Engineer: The target is a DUF2591 domain-containing protein from Burkholderiaceae.

Target sequence: MHPIEVASLVGAALDYWVARSLDMRTPVIVAERHGTDECLVEVDGTVFETFAPSADEEVCDKIIGASPVRLMRIGTPIGPAWAALTPTGLRFISVSWRIAALRALVALRYGAFVFDEVET

Starting antibody Fv: VH: QVQLVQSGAEVKKPGSSVKVSCKASGGTSRDYAIHWVRQAPGQGLEWMGIIFPQQDITYYNQRFKGRVTITADESTSTAYMELSSLRSEDTAVYYCARPQGGDDPSGPFYVWGQGTLVTVSS VL: DIVMTQTPLSLSVTPGQPASISCRSSQSLLHDNLMYYLHWYLQKPGQSPQLLIYEASFRASGVPDRFSGSGSGTDFTLKISRVEAEDVGVYYCMQSLRPRSTFGQGTKLEIK

Computed backbone of the complex, before any changes:
């Protein structure tokens, strides 16, 4: 197993661990030939749909609004950003409130690290 | 408040092994890590390795390649560091350390054990 | 490995006067979490190290406000605005950006 820092998750990888945190059905990452990787989740037996809270403000807002994650604006060495906090005090900082909050959501379930159980 | 209490001082002969224990009390976080740091007499601090007890995953300083084994027993909240093939250069105070609950498990090290002196002499 | 270099290695200070300790890293310590993962510890004589400053500039709980940290990129500074007798010991900087944490050599602070 290889540890992956939650504070470094972005894009499809972040979306995947969010799906895992929410116990969604069969989350998978699909490589796209001319685009960015996507996270898909099973919706109806054989149907998979894109799950991208990191890129979709409405989806992210719904997920985070139902969670105990707290958000605040903070200053950082590179300028203003967002801090998202878990009830246990883990802090995730990003210029994107979505990325900060979703990382905190993943950390609610898994802590500061996630561990890839699938090795090649 | 998390506290780390280590086993007592040891005197060892070259070529033998030592196993130092580090018992955590007052902590309940499942996503913490335990680090091991040593300090030879009159010298600075040297990081030895880390364990994530719940996942039983370890990383080691390659300087100690093959000689250090870090383990944990979740049922007793105790981590262990075993150093084998001891040399006189391994004489040091050995510390366990960790972040406080809710902090990044890779650091900073808010909580330190009291240290365990290991003396390696013929 | 990230090399951490402290200057000076020894410092003798009159009580009530300021002190300043420098720490340089061989590469930037800015983490993806947008903070510098650079920390300062004090090891008083006969004691375990204790955390003073984390993430370059935040004081740990219970640390007096005469201690402050600053810096960016690869250059960091610990300042003590008014040195007191209880501040005697060895100061270490440490990076936690990479799994193999590394410490500076230490700066011994003495009262003259």
């Amino acid at each position: 197993m290889h540890p992956i820092e939650v504070a470094s998750l972005v894009g499809a990888a972040l979306d995947y661990w969010v799906a895992r945190s929410l116990d969604m059905r069969t989350p998978v990452i699909v490589a796209e030939r001319h685009g960015t990787d996507e996270c898909l989740v099973e919706v109806d037996g054989t149907v998979f749909e894109t799950f991208a809270p990191s890129a979709d403000e409405e989806v992210c807002d719904k997920i985070i609004g139902a969670s105990p994650v707290r958000l605040m604006r903070i200053g950082t060495p590179i300028g203003p950003a967002w801090a998202a906090l878990t009830p246990t005090g883990l802090r995730f900082i990003s210029v994107s409130w979505r990325i900060a909050a979703l990382r905190a959501l993943v950390a609610l379930r898994y802590g500061a690290f996630v561990f890839d159980e699938v090795e090649t | 408040q998390v506290q780390l209490v280590q086993s007592g001082a040891e005197v060892k002969k070259p070529g033998s092994s030592v196993k130092v224990s580090c018992k955590a009390s007052g902590g309940t976080s499942r996503d913490y890590a335990i680090h091991w740091v040593r300090q030879a007499p009159g010298q600075g601090l040297e990081w030895m390795g880390i364990i994530f007890p719940q996942q039983d995953i370890t990383y080691y300083n390659q300087r100690f390649k093959g000689r250090v084994t870090i383990t944990a027993d979740e049922s007793t909240s105790t981590a262990y560091m075993e150093l084998s093939s001891l040399r006189s250069e391994d004489t040091a105070v050995y510390y366990c350390a960790r972040p406080q609950g809710g902090d990044d498990p890779s650091g900073p090290f808010y909580v330190w054990g009291q240290g365990t002196l290991v003396t390696v002499s013929s | 490995d990230i090399v951490m270099t402290q200057t000076p290695l020894s410092l003798s200070v009159t009580p009530g006067q300021p002190a300043s300790i420098s720490c340089r890293s061989s590469q930037s310590l800015l983490h993806d979490n947008l903070m510098y993962y650079l920390h300062w510890y004090l090891q008083k004589p006969g004691q375990s190290p204790q955390l003073l400053i984390y993430e370059a500039s935040f004081r740990a709980s219970g640390v007096p406000d005469r201690f402050s940290g600053s810096g960016s990129g690869t250059d960091f500074t610990l300042k003590i605005s008014r040195v007191e007798a209880e501040d005697v010991g060895v100061y270490y900087c440490m990076q936690s950006l990479r799994p193999r944490s590394t410490f500076g050599q230490g700066t011994k602070l003495e009262i003259k």

Analyst: All the structures and outcomes here are computed predictions, and none has been measured in an experiment.

Engineer: Numbering each chain sequentially, what happens with leucine in place of light-chain Asn33?

Analyst: Predicted affinity falls sharply. In CDR-L1, Asn33 rests against target Ala7 and Phe92 and hydrogen-bonds to the backbone of target Arg91 and Ile93. With leucine, no reliable bound arrangement emerges. Leucine is similar in size but has no amide, so the likely cost is the lost bonding to that strand. The starting design remains the template.

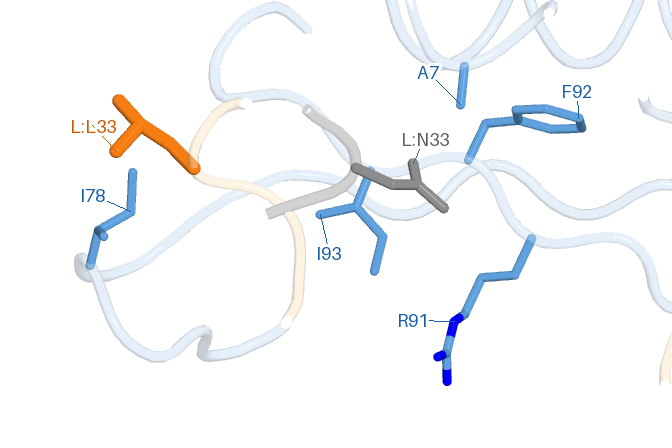
Leucine (orange) in place of light-chain Asn33 (gray), overlaid on the template's pose, with target residues including Ala7, Arg91 and Ile93 in blue. Only one of the repeated predictions is pictured each time, with dashes for its possible hydrogen bonds; the text follows the consensus of the predictions, so the two can differ.

Engineer: What about glutamine in place of light-chain Glu55?

Analyst: That is a large predicted loss, and the template stays. Glu55, in CDR-L2, forms a salt bridge with target Arg91, whereas the glutamine design cannot be placed with confidence. Glutamine keeps the shape while removing the charge, which suggests that the charge matters.

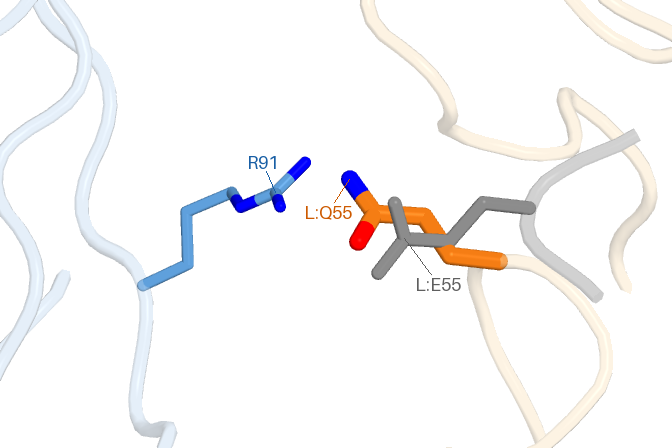
Glutamine in place of light-chain Glu55, with target Arg91.

Engineer: And valine in place of heavy-chain Ile57?

Analyst: Predicted affinity rises, and this design becomes the template. Like isoleucine, valine at this CDR-H2 position lies against target Met1 and Phe115, so a smaller branched side chain seems sufficient for the hydrophobic patch. Heavy-chain Asp104 also gains contact with target Ala112, though the cause of the improvement is uncertain.

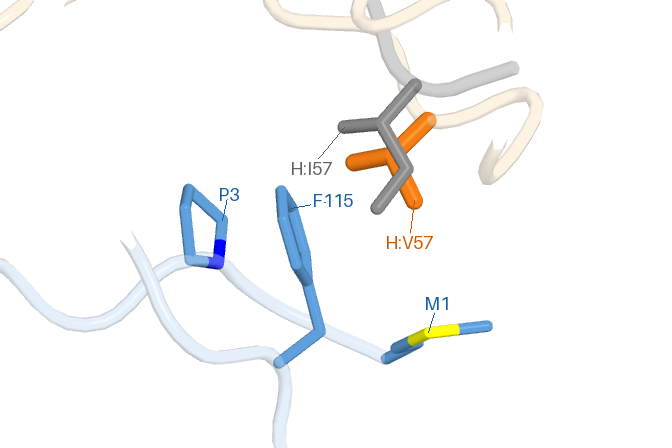
Valine in place of heavy-chain Ile57, with target Met1, Pro3 and Phe115.

Engineer: How does tryptophan in place of heavy-chain Phe52 fare?

Analyst: This design is expected to be a much weaker binder and is set aside. Phe52, in CDR-H2, nestles against target Pro3, Phe113 and Phe115, while the tryptophan design has no dependable pose. The larger ring may be hard to accommodate in this template, but the contacts do not establish why.

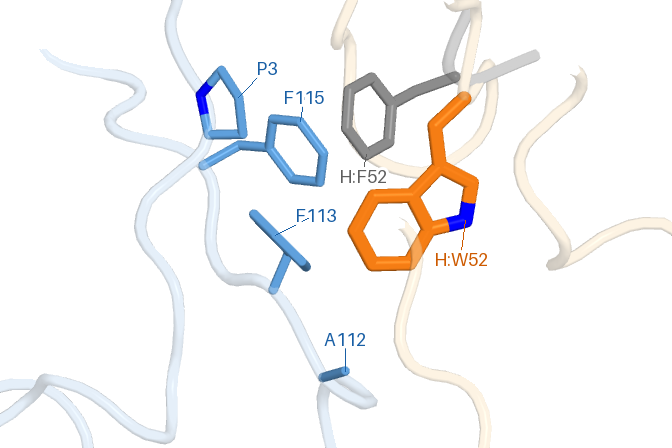
Tryptophan in place of heavy-chain Phe52, overlaid on the template's pose beside target Pro3, Phe113 and Phe115.

Engineer: What does asparagine in place of heavy-chain Asp103 do?

Analyst: It is predicted to boost binding, and it joins Val57 in the template. In CDR-H3, Asp103 contacts target Leu90 and Gly111 and shares a backbone hydrogen bond with target Ala112. Asparagine only grazes target Thr88, Gly89 and Leu90. Lighter contact does not explain a gain, but shedding the negative charge may lower the cost of moving this loop out of water.

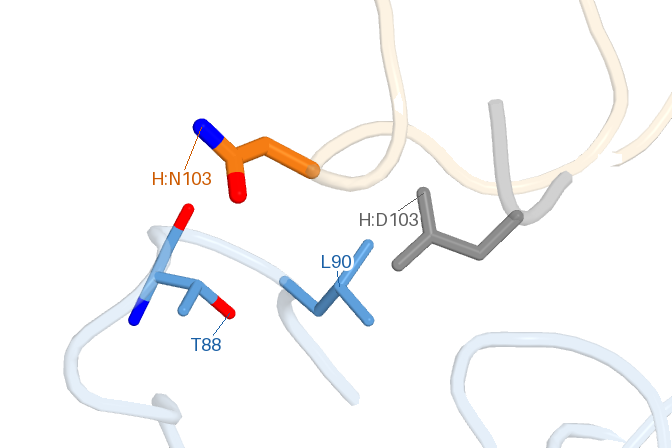
Asparagine in place of heavy-chain Asp103, with the earlier binder overlaid on the new pose near target Thr88 and Leu90.

Engineer: How about aspartate in place of light-chain Glu55?

Analyst: Predicted affinity is far lower, so glutamate stays. The template has the salt bridge to target Arg91, but this design finds no convincing placement. Aspartate keeps the charge on a shorter side chain. Taken with the glutamine result, this suggests the position needs both charge and reach.

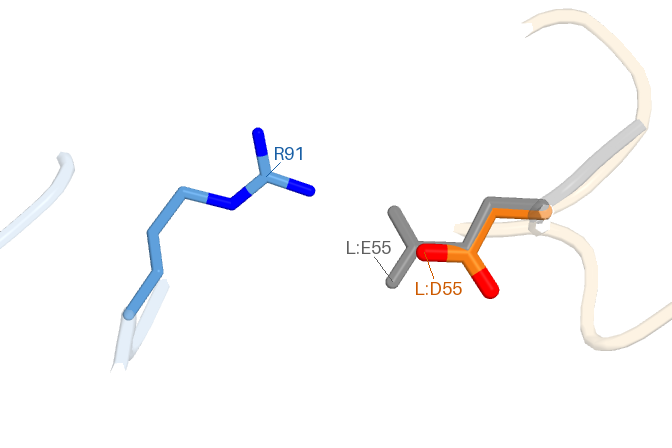
Aspartate in place of light-chain Glu55, overlaid on the template's pose beside target Arg91.

Engineer: And phenylalanine in place of light-chain Tyr36?

Analyst: Predicted affinity is about the same, and the template keeps tyrosine. Either ring at this CDR-L1 position leans on target Pro77, so the hydroxyl appears to add little.

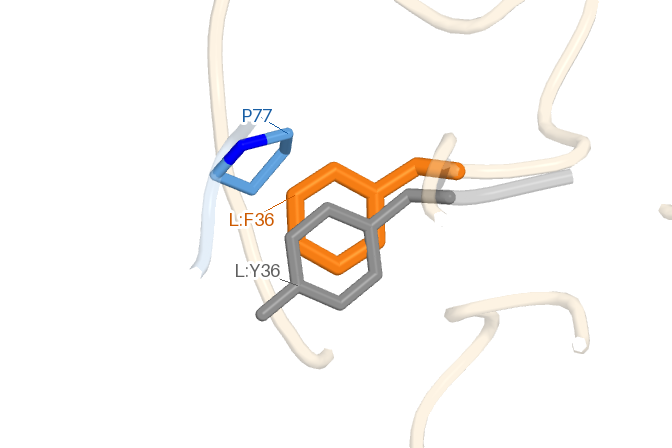
Phenylalanine in place of light-chain Tyr36, with target Pro77.

Engineer: What comes of isoleucine in place of heavy-chain Asn103?

Analyst: There is no appreciable predicted gain or loss, so asparagine is retained. Where asparagine skims target Thr88, Gly89 and Leu90, isoleucine brushes only Leu90, and heavy-chain Pro105 picks up contact with target Ala112. Similar results from such different neutral residues fit the idea that losing aspartate's charge matters more than shape.

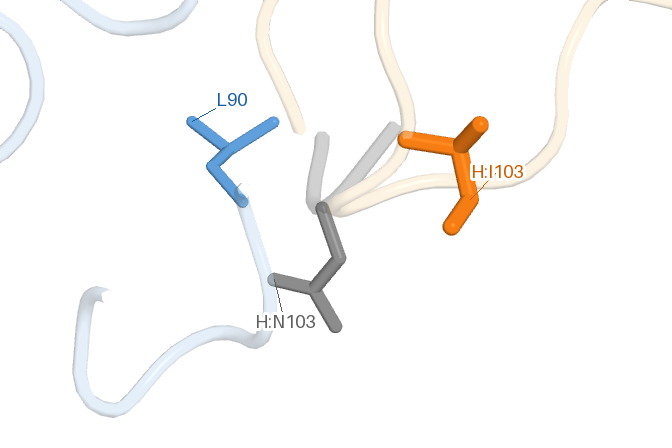
Isoleucine in place of heavy-chain Asn103, with the earlier binder overlaid on the new pose near target Leu90.

Engineer: What about serine in place of light-chain Asn33?

Analyst: It is predicted to diminish binding greatly, leaving the template unchanged. Asn33 touches target Ala7 and bonds to the backbone of target Arg91 and Ile93, but with serine the bound structure is uncertain. Serine can hydrogen-bond, yet is probably too short to bridge the same groups. Alongside leucine, it points to a need for the amide's particular geometry.

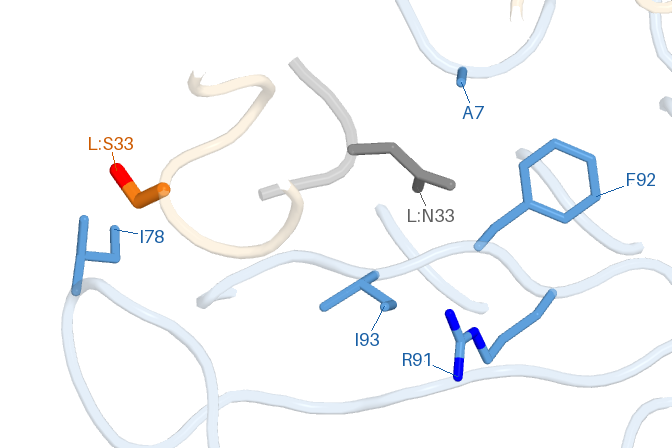
Serine in place of light-chain Asn33, overlaid on the template's pose beside target Ala7, Arg91 and Ile93.

Engineer: And phenylalanine in place of heavy-chain Tyr32?

Analyst: Predicted affinity holds roughly steady, and tyrosine stays. Neither residue at this CDR-H1 position makes persistent contact with the target, which probably explains the indifference.

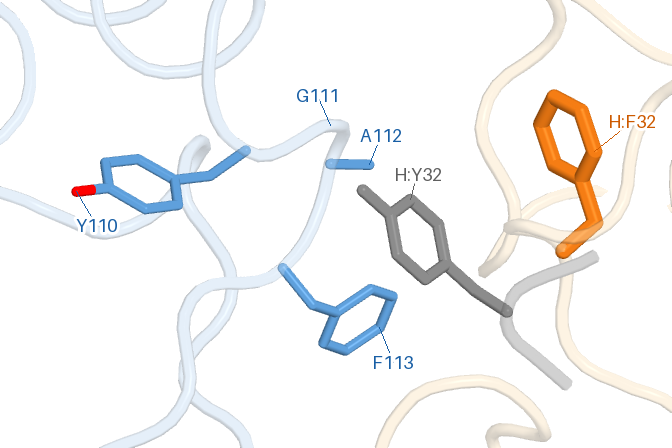
Phenylalanine in place of heavy-chain Tyr32, with target Tyr110, Gly111, Ala112 and Phe113.

Engineer: How does tyrosine in place of light-chain Met35 do?

Analyst: It brings a large predicted loss and is not carried forward. Met35, in CDR-L1, sits against target Ile93, whereas the tyrosine design has no trustworthy pose. A flexible methionine may fit where a broad, rigid ring cannot.

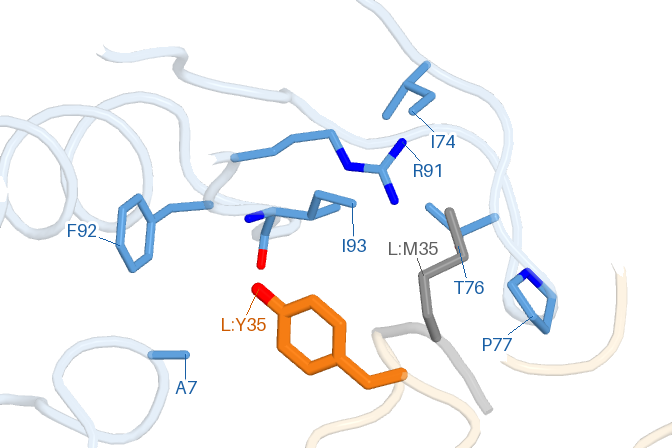
Tyrosine in place of light-chain Met35, overlaid on the template's pose near target Thr76, Arg91 and Ile93.

Engineer: On the current template, what happens with tryptophan in place of heavy-chain Phe52?

Analyst: Predicted affinity is higher, and this design becomes the template. Tryptophan keeps phenylalanine's contacts with target Pro3, Phe113 and Phe115, perhaps covering them more fully, and light-chain His31 gains contact with target Ala7. The earlier tryptophan design differs only in having aspartate at heavy-chain position 103, where this one has asparagine. The ring's effect may therefore depend on how CDR-H3 sits, although the contacts do not settle the reason for the reversal.

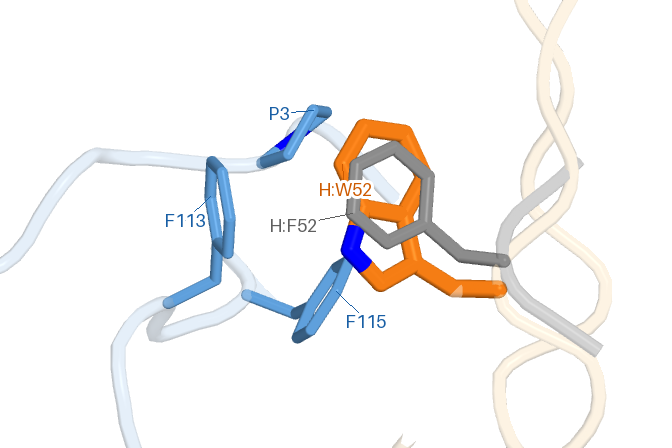
Tryptophan in place of heavy-chain Phe52, with target Pro3, Phe113 and Phe115.

Engineer: What about glutamine in place of light-chain Leu34?

Analyst: Predicted affinity falls steeply, so leucine remains. From CDR-L1, Leu34 fits against target Thr76, Ile78, Ile93 and Ser94, and with glutamine the complex is no longer well defined. A polar amide is probably a poor partner for those isoleucines.

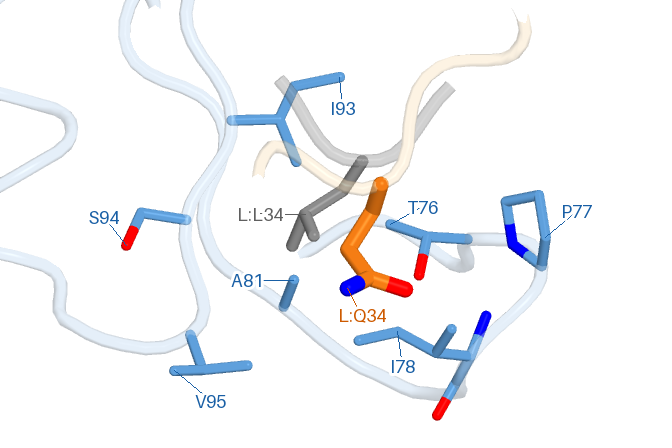
Glutamine in place of light-chain Leu34, overlaid on the template's pose near target Thr76, Ile78, Ile93 and Ser94.

Engineer: On the current template, what happens with tyrosine in place of light-chain Met35?

Analyst: This design is expected to be a far weaker binder, and the template stands. Met35 here touches target Thr76 as well as Ile93, while tyrosine again leaves the pose unresolved. The same result on both templates suggests a local problem of fit.

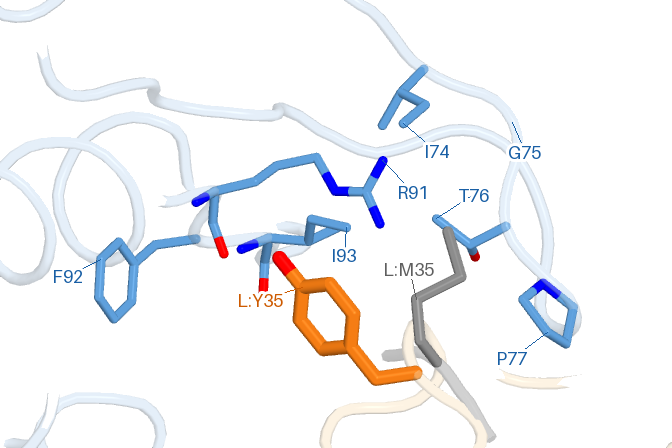
Tyrosine in place of light-chain Met35, overlaid on the template's pose near target Gly75, Thr76 and Ile93.

Engineer: Which design ranks best overall?

Analyst: The one with tryptophan in place of Phe52, valine in place of Ile57 and asparagine in place of Asp103, all heavy-chain substitutions. Its predicted affinity is far higher than the starting design's, and its interface is modelled with confidence.

Its sequence: VH: QVQLVQSGAEVKKPGSSVKVSCKASGGTSRDYAIHWVRQAPGQGLEWMGIIWPQQDVTYYNQRFKGRVTITADESTSTAYMELSSLRSEDTAVYYCARPQGGNDPSGPFYVWGQGTLVTVSS VL: DIVMTQTPLSLSVTPGQPASISCRSSQSLLHDNLMYYLHWYLQKPGQSPQLLIYEASFRASGVPDRFSGSGSGTDFTLKISRVEAEDVGVYYCMQSLRPRSTFGQGTKLEIK

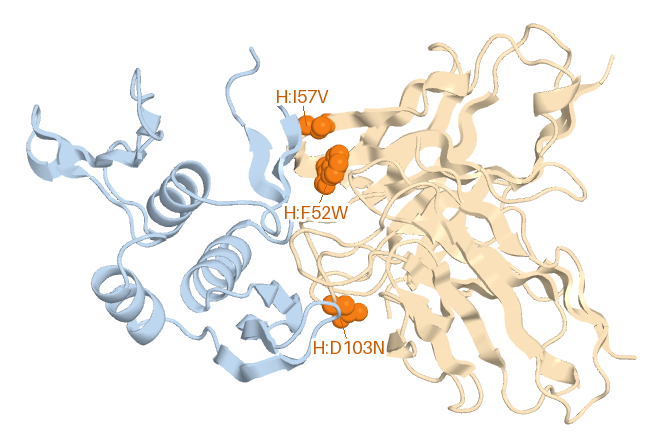
The whole final complex, with the target pale blue, the binder pale orange and the side chains that differ from the start as orange spheres.

Engineer: So what does this target want from a binder?

Analyst: The predictions favor a closely matched light-chain surface around target Arg91 and Ile93. That means light-chain Asn33 for backbone hydrogen bonds, hydrophobic Leu34, flexible Met35, and Glu55 with the charge and length to reach the arginine. Either tyrosine or phenylalanine serves at light-chain position 36.

Against target Met1, Pro3, Phe113 and Phe115, they favor a compact hydrophobic valine at heavy-chain position 57 and an aromatic residue at 52. Heavy-chain position 103 does better uncharged, and tryptophan at 52 is favored with asparagine there.

Other modelled contacts are not probed by substitution. Light-chain His31 and Arg98 engage target Glu5, and light-chain Asp32 bonds to target Ser8. Heavy-chain Gln55 and Tyr59 help cover the hydrophobic patch, while heavy-chain Gly102 and Pro105 meet the target strand from Leu90 to Phe92.

The predictions argue against leucine or serine at light-chain position 33, a polar amide at 34, a bulky ring at 35, a neutral or shortened side chain at 55, and pairing heavy-chain Trp52 with Asp103.